Client: What are the two chains we're discussing?

Consultant: The target is the virus tail fiber assembly protein lambda gpK from Pantoea, possibly just one domain of it.
Target sequence: MKNYVFSAKNNAFYPIVLRSDYEKAGTWPEDGIEVEDNVFEQFSGLAPEGMIRIAGNNGLPLWQNSSPSTPEQKIEIARNQKSLLINTAISFINDKQWGGKYSLGRLSEDEIIKYKLWLDYLDKLEAVDFQEGIPDIWPEKPE
The binder is a 73-residue minibinder.
Starting binder sequence: SSEEKKARVIALLKPALKELNGRKREEALEILRKEGISKETAIIILRAAADKIGNSEAADEANRIAEEYVKEQ

The predicted pose of the binder on its target:
């Protein structure tokens, strides 16, 4: 379930149930990305000790150490980020039912293009490894 | 005036967004109730107060207070 959006610009979660009230107030975040409730539960509230929440370059939240981490800690954080990005993309594709709709010829031409872009994004994410360090830039999520 | 009231309420709400506890959250709700702040104005005021603090915890707490206040209305 996706009851919140995350705004990378504001580094904050916004409840979707109040979207109309926020729009009337003129403060609904235009960059908000819908997130699964487990992402909200994991990243909202008090940060784990020694960590701050930042917005990643893909527009999703992540925990960053406030001080230098060991190489092993950095790799574990990056591995968790990879898993988050992959699971989020899989959820998005499944919510659209693109796999089944494609098989039955029920996708529009534009939807087929988007589906291919999201599968390419997943392929790029899966190809990320940490043998030569942690990537500075993650694969960009499609529109 | 309406703008002077908003500025005063913003200043009154900032401690609740800094301390992040249930008592301060209830104090913030009480301030909004006593001042008769509309749902839309509360969202604006809470965001303005959180922006002055400038951290993610304050931003999330502002939205938490806004959610509870709007549900009361």
């Amino acid at each position: 379930m996706k009851n919140y959006v995350f705004s990378a610009k504001n580094n904050a979660f916004y409840p979707i149930v109040l979207r109309s009230d926020y729009e009337k107030a003129g403060t609904w975040p235009e960059d908000g990305i819908e997130v699964e409730d487990n992402v909200f539960e994991q990243f909202s509230g008090l940060a784990p000790e020694g960590m701050i929440r930042i917005a990643g370059n893909n527009g999703l939240p992540l925990w960053q150490n406030s001080s230098p981490s060991t190489p092993e800690q950095k790799i574990e954080i990056a591995r968790n980020q990879k898993s988050l990005l992959i699971n989020t993309a899989i959820s998005f594709i499944n919510d659209k039912q693109w796999g089944g709709k494609y098989s039955l010829g029920r996708l529009s031409e534009d939807e087929i293009i988007k589906y291919k872009l999201w599968l390419d994004y997943l392929d790029k994410l899966e190809a990320v490894d940490f043998q030569e360090g942690i990537p500075d830039i993650w694969p960009e999520k499609p529109e | 005036s309406s703008e002077e009231k908003k500025a005063r309420v913003i200043a009154l709400l900032k401690p609740a967004l800094k301390e992040l506890n249930g008592r301060k959250r209830e104090e913030a709700l009480e301030i909004l109730r006593k001042e008769g702040i509309s749902k839309e104005t509360a969202i604006i005021i809470l965001r303005a107060a959180a922006d002055k603090i400038g951290n993610s915890e304050a931003a999330d707490e502002a939205n938490r207070i806004a959610e509870e206040y709007v549900k009361e209305q």

Client: Where does the binder sit, and how firm is this knowledge?

Consultant: The structures and binding outcomes here are all model outputs; none is a measured value. In the starting model, the binder's helices 3 and 4 do most of the work. On helix 3, Ile43 lies against the target's Asp21, Tyr22 and Ala25, while Lys39 forms a salt bridge with Asp21. On helix 4, Asp60 pairs with the target's Arg53, Asn63 reaches Phe13 and Tyr22, and Val70 rests on Leu18. The site mixes greasy patches with charged residues and exposed backbone.

Client: Start with helix 4. Is binding lost with aspartate 60 to leucine?

Consultant: Yes, predicted binding declines by a large margin, so the starting design remains the baseline. Asp60 makes a salt bridge with the target's Arg53 and a hydrogen bond to the backbone of Phe13. Leucine can do neither, which probably explains the drop; the model finds no placement it trusts for this variant.

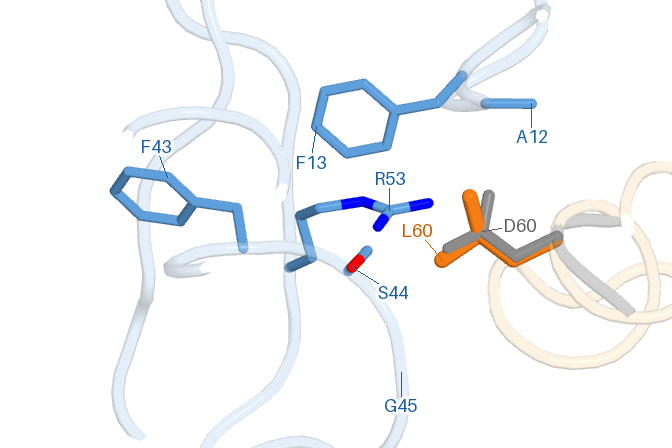
Aspartate 60 to leucine, old side chain in gray and new one in orange, laid onto the earlier pose beside the target's Phe13, Gly45 and Arg53 in blue. The close-ups each come from a single predicted structure, whose polar contacts are dashed; some don't hold up in repeat predictions, and the text doesn't count them.

Client: Next, a loop and helix 3 together. Is binding diminished in the variant with leucine 20 to phenylalanine and isoleucine 44 to threonine?

Consultant: No, it is predicted to be about the same, and the baseline stays. Leu20 only grazes the target's Leu46, whereas Phe20 lies against Leu46 and Ser83, and its backbone hydrogen-bonds to Ser83. Arg23 also gains a salt bridge with the target's Glu126. Meanwhile Thr44 loses most of Ile44's contact with Ala25. Perhaps the gains and the loss offset each other, but the pair can't be separated.

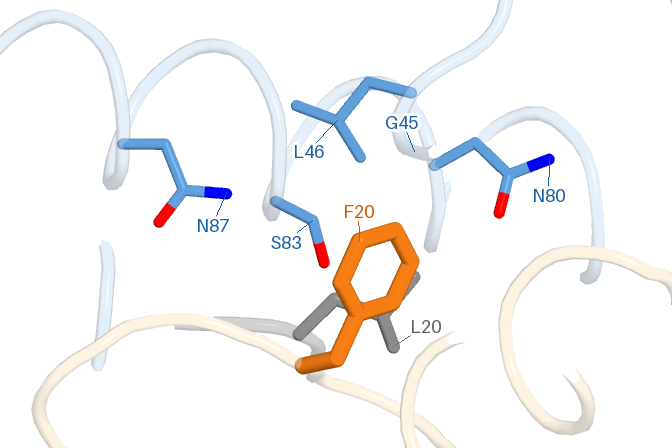
Leucine 20 to phenylalanine, with the old binder laid onto the new pose, near the target's Leu46, Ser83 and Asn87.

Client: Suppose the binder carries glutamate 40 to phenylalanine and aspartate 60 to lysine. Would it hold the target more firmly?

Consultant: No, far less firmly, by the model's estimate; the baseline is unchanged. Glu40, on helix 3, sits near the like-charged Asp21 of the target and against the target's Lys24. At position 60, lysine puts a positive charge where Asp60 met the positive Arg53, a likely source of trouble. Phe40's share is unknown, since no reliable pose emerges.

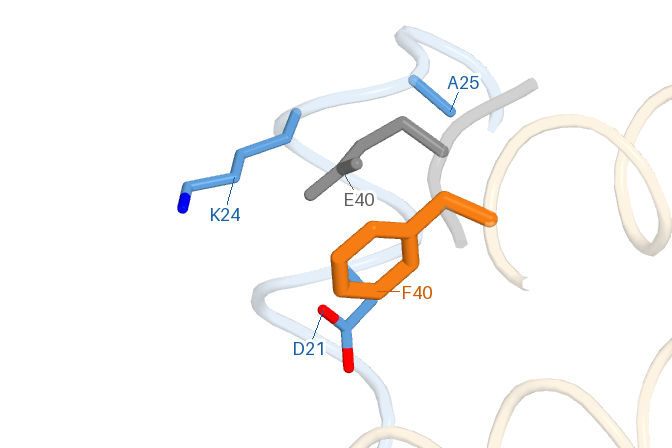
Glutamate 40 to phenylalanine, laid onto the earlier pose, beside the target's Asp21, Lys24 and Ala25.

Client: Is binding lost with glutamate 40 to glycine plus alanine 59 to asparagine?

Consultant: No, it's gained: the pair is predicted to bind better, and it becomes the new baseline. Gly40 removes a negative charge from beside the target's Asp21, leaving only a faint touch on Ala25. On helix 4, Ala59 hardly meets the target, while Asn59 hydrogen-bonds to the backbone of Asn10 and Asn11 and rests on Ala12. Ser56 also comes to lie against Arg53. Either mutation could be helping; nothing here isolates them.

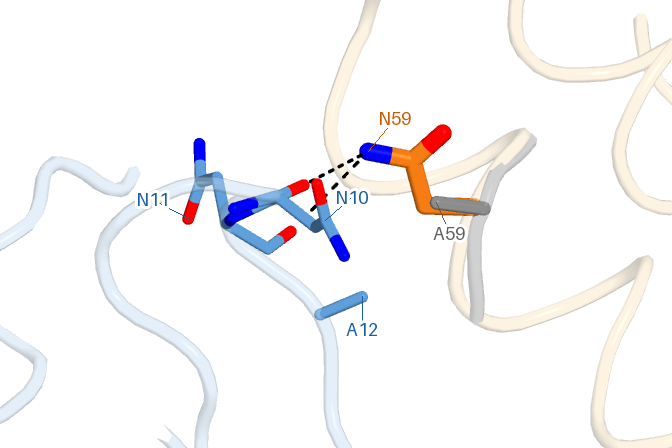
Alanine 59 to asparagine, near the target's Asn10, Asn11 and Ala12.

Client: From that baseline, is binding diminished in the variant with isoleucine 43 to asparagine and serine 56 to alanine?

Consultant: Yes, greatly diminished in the predictions, so the baseline holds. Ile43 covers the target's Asp21, Tyr22 and Ala25, and Ser56 lies against Arg53. Polar asparagine is probably a poor substitute for a greasy side chain at 43, though the double mutation leaves the blame unassigned. The variant has no dependable modelled pose.

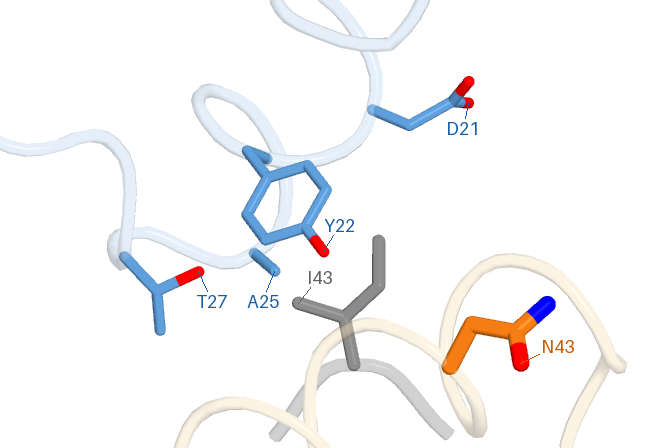
Isoleucine 43 to asparagine, laid onto the earlier pose, beside the target's Asp21, Tyr22 and Ala25.

Client: With isoleucine 44 to tryptophan and aspartate 60 to arginine, would the binder hold on more firmly?

Consultant: No, much less firmly, according to the model, and the baseline stays put. Ile44 rests on the target's small Ala25, and Asp60 is paired with Arg53. Arginine at 60 sets like charge against like, the likelier problem, but tryptophan's bulk may matter too. The model can't place this binder with confidence.

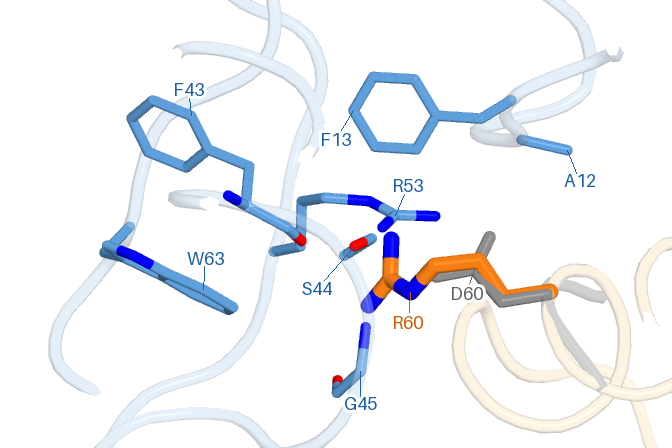
Aspartate 60 to arginine, laid onto the earlier pose, near the target's Phe13, Phe43 and Arg53.

Client: Is binding lost with lysine 24 to serine, on helix 2, and glutamate 57 to tyrosine, on helix 4?

Consultant: Yes, predicted binding falls sharply, and the baseline is kept. The contacts don't explain it well: the binder's Lys24 has no steady partner in this baseline, and Glu57 only brushes the target's Ala47. Without a trusted pose for the variant, the cause stays open.

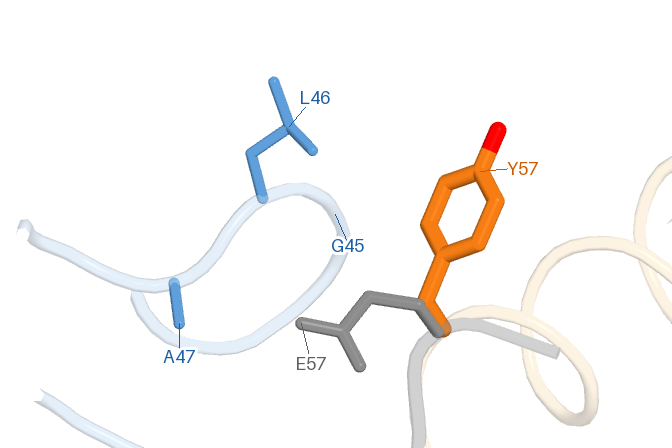
Glutamate 57 to tyrosine, laid onto the earlier pose, beside the target's Gly45, Leu46 and Ala47.

Client: Is binding diminished in the variant with aspartate 60 to phenylalanine and valine 70 to aspartate?

Consultant: Yes, strongly diminished, as predicted, so the baseline doesn't move. Phenylalanine has no charge to offer the target's Arg53, and Asp70 puts a charge where Val70 rests on greasy Leu18. Both swaps look ill-suited, but their effects can't be told apart, and again no convincing pose results.

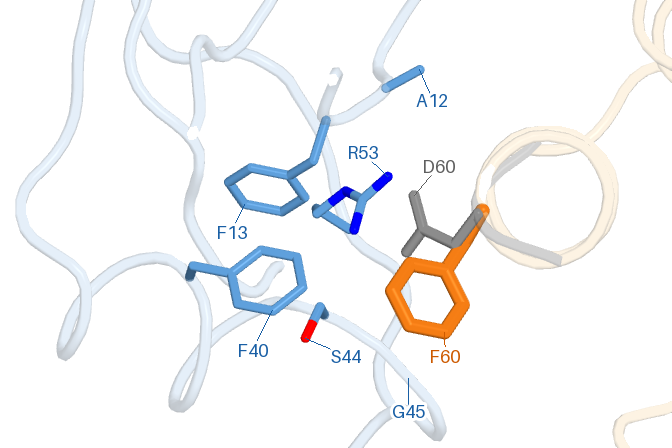
Aspartate 60 to phenylalanine, laid onto the earlier pose, near the target's Phe13, Phe40 and Arg53.

Client: Now a single mutation on helix 4. With arginine 64 to phenylalanine, would the binder hold the target more firmly?

Consultant: Yes, far more firmly, the model predicts, and this becomes the new baseline. Arg64 has no lasting contact; Phe64 lies against the target's Phe40, a natural match of two aromatic, greasy side chains. Neighbors gain too: Glu57 meets Leu46 and hydrogen-bonds to the backbone of Ala47, and Glu67 hydrogen-bonds to Tyr4.

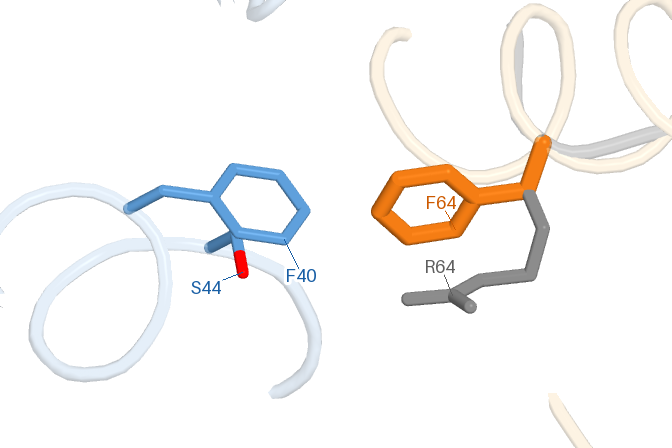
Arginine 64 to phenylalanine, with the old binder laid onto the new pose, beside the target's Phe40 and Ser44.

Client: Is binding lost with glutamate 57 to aspartate plus asparagine 63 to glutamine?

Consultant: Yes, predicted binding drops a long way; the baseline remains. Glu57 now hydrogen-bonds to the target's Asn80 and the backbone of Ala47, despite sitting near like-charged Glu76. Asn63 hydrogen-bonds to Tyr22 and the backbone of Phe13. Each replacement keeps the chemistry but changes the length, so reach may be the issue. This round can't say at which position, and the variant's pose is unreliable.

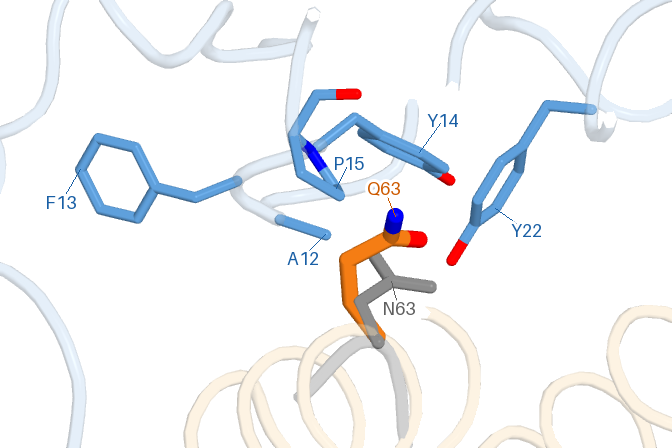
Asparagine 63 to glutamine, laid onto the earlier pose, near the target's Phe13, Tyr14 and Tyr22.

Client: Back to the loop before helix 2. Is binding diminished in the glutamate 19 to glutamine variant?

Consultant: Yes, diminished, by a clear but not drastic margin in the predictions; the baseline stands. Glu19 forms a salt bridge with the target's Lys82, rests on Arg79, and its backbone hydrogen-bonds to Ser83. Gln19 keeps no steady contact. Losing the negative charge beside two positive residues is the likely reason.

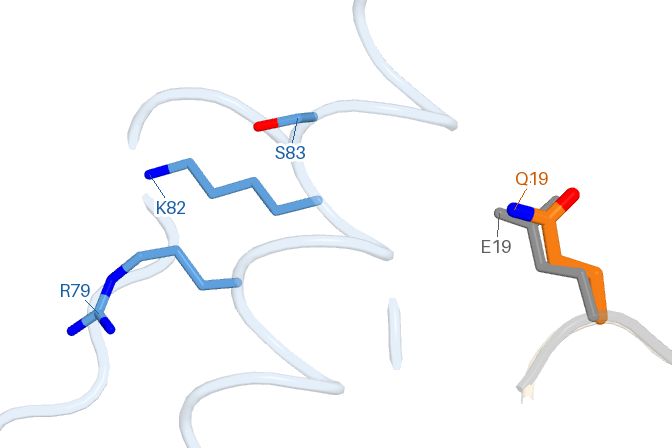
Glutamate 19 to glutamine, near the target's Arg79, Lys82 and Ser83.

Client: With asparagine 55 to serine and aspartate 60 to threonine, would the binder hold on more firmly?

Consultant: No, far less firmly, in the model's view, so the baseline is retained. Asn55, in the loop before helix 4, hydrogen-bonds to the target's Glu76. Asp60 keeps its salt bridge with Arg53 and hydrogen-bonds to the backbone of Phe13 and Gly45. Threonine is polar but uncharged, so it can't replace that salt bridge. Serine's part is unclear, and the variant can't be placed confidently.

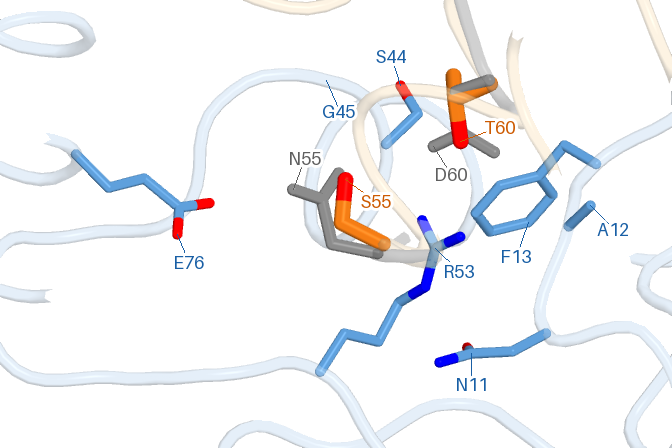
Asparagine 55 to serine and aspartate 60 to threonine, laid onto the earlier pose, beside the target's Phe13, Arg53 and Glu76.

Client: Is binding lost with isoleucine 44 to lysine and glutamate 57 to aspartate?

Consultant: Yes, predicted binding declines plainly, and the baseline carries on. Lys44 still rests on the target's Ala25, as Ile44 does. Asp57, though, loses every steady contact Glu57 has, including those with Leu46 and Asn80, and Asp60 drops its hydrogen bond to the backbone of Gly45. The shorter acid may simply not reach, but lysine's effect isn't isolated.

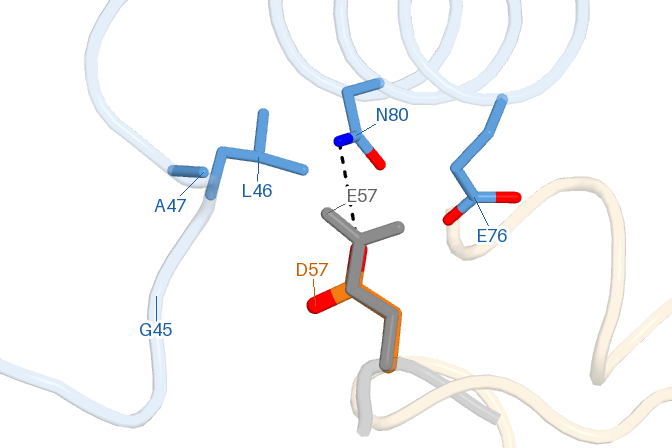
Glutamate 57 to aspartate, near the target's Leu46, Ala47, Glu76 and Asn80.

Client: Is binding diminished in the variant with arginine 47 to threonine, on helix 3, and asparagine 63 to methionine, on helix 4?

Consultant: No; it is enhanced, by a plain margin in the predictions, and the pair joins the baseline. Asn63 gives up its hydrogen bonds to Tyr22 and the backbone of Phe13, but Met63 settles against Tyr4, Phe13, Pro15 and Phe40. A greasy side chain suits that greasy pocket, which may explain the gain. Position 47 barely meets the target before or after. Asp60 gains contact with Ser44 and loses its hydrogen bond to Phe13's backbone.

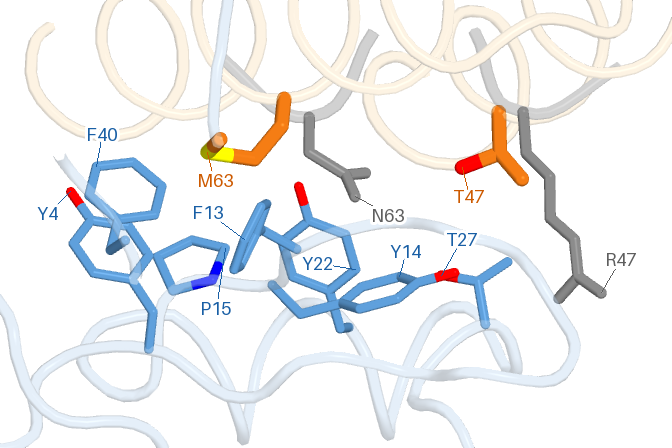
Arginine 47 to threonine and asparagine 63 to methionine, near the target's Tyr4, Phe13, Pro15 and Phe40.

Client: With isoleucine 43 to glycine alone, would the binder hold the target more firmly?

Consultant: No, far less firmly, the model predicts, and the baseline is unaltered. Ile43 covers the target's Asp21, Tyr22 and Ala25; glycine has no side chain to do so. That lost contact is the probable reason, and the model no longer settles on a credible pose.

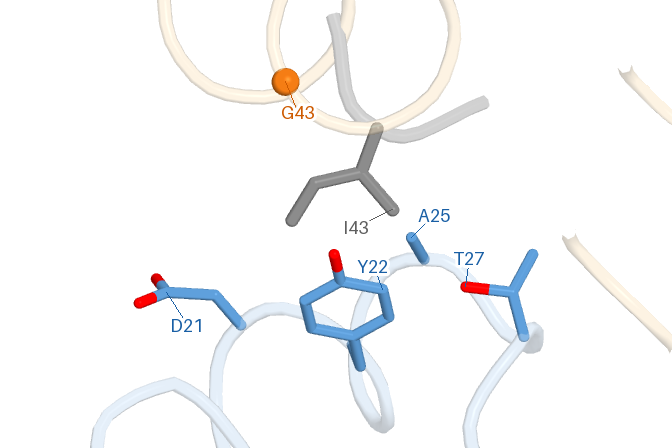
Isoleucine 43 to glycine, laid onto the earlier pose, beside the target's Asp21, Tyr22 and Ala25.

Client: Is binding lost with glutamate 57 to aspartate on its own?

Consultant: Yes, predicted binding declines heavily, so the baseline persists. Asp57 still sits near the like-charged Glu76 but loses the hydrogen bond to the target's Asn80, probably because it is shorter. A new contact between the binder's Asn21 and the target's Ser83 doesn't make up for it.

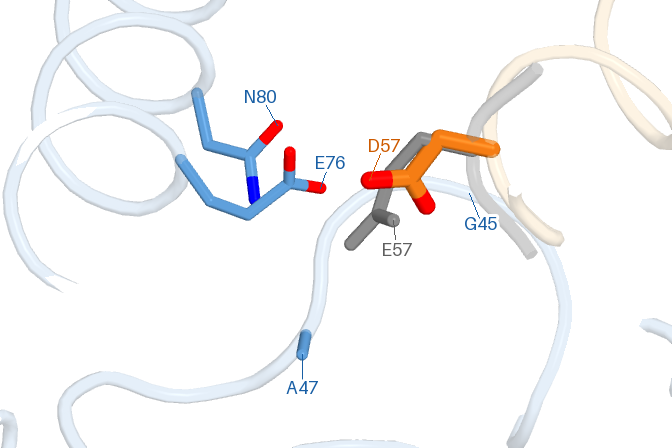
Glutamate 57 to aspartate, near the target's Ala47, Glu76 and Asn80.

Client: Is binding diminished in the variant with leucine 20 to glutamine and asparagine 59 to threonine?

Consultant: No, it is predicted to be practically undiminished, but there's no gain to carry forward. Gln20 still touches the target's Leu46, and its backbone hydrogen-bonds to Ser83 as well as Asn87. Thr59 keeps contact with Ala12 but loses the hydrogen bonds to the backbone of Asn10 and Asn11. The two changes may balance, or neither may matter much.

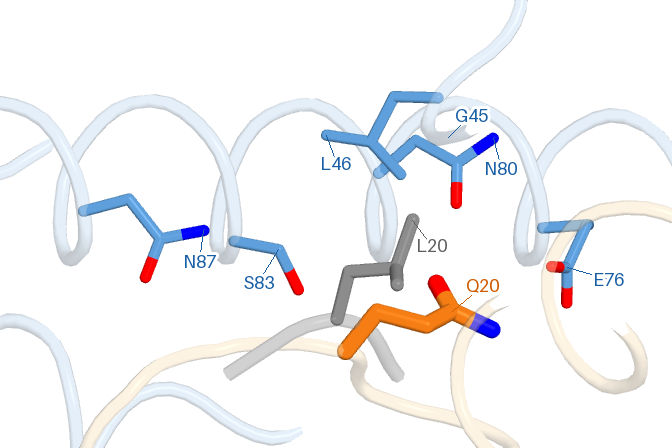
Leucine 20 to glutamine, near the target's Leu46, Ser83 and Asn87.

Client: So which design comes out on top?

Consultant: The baseline from the arginine 47 and asparagine 63 round. It carries glycine 40, threonine 47, asparagine 59, methionine 63 and phenylalanine 64, and is predicted to bind far better than the start.
Final binder sequence: SSEEKKARVIALLKPALKELNGRKREEALEILRKEGISKGTAIIILTAAADKIGNSEANDEAMFIAEEYVKEQ

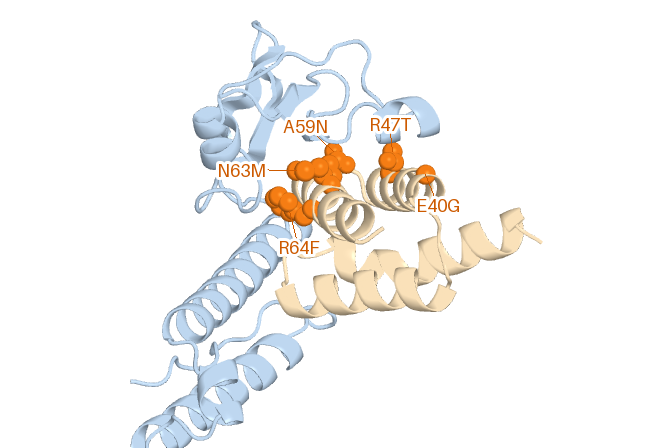
The whole final complex, target in pale blue and binder in pale orange, with the side chains that differ from the start as orange spheres.

Client: What does this target want from a binder?

Consultant: The predictions favor a negative charge at position 60, facing the target's Arg53. Leucine alone costs a great deal there, and lysine, arginine, phenylalanine and threonine all appear in variants that fall just as badly. They also favor a sizeable greasy residue at 43, against Tyr22 and Ala25; avoid glycine, and probably asparagine.

Position 64 wants an aromatic side chain for Phe40, the clearest single gain. Methionine at 63 looks good among Tyr4, Phe13, Pro15 and Phe40, though it arrives with threonine 47. Keep glutamate at 57, where aspartate seems too short, and at 19, where the charge meets Lys82.

Other positions are less certain. Asparagine 59 arrives with glycine 40, and threonine 59 later costs nothing visible alongside glutamine 20. Position 20 appears tolerant, but it is only ever changed in company, as is 44. Val70 suits Leu18 on paper, yet its one replacement comes with a change at 60. Test those singly before relying on them.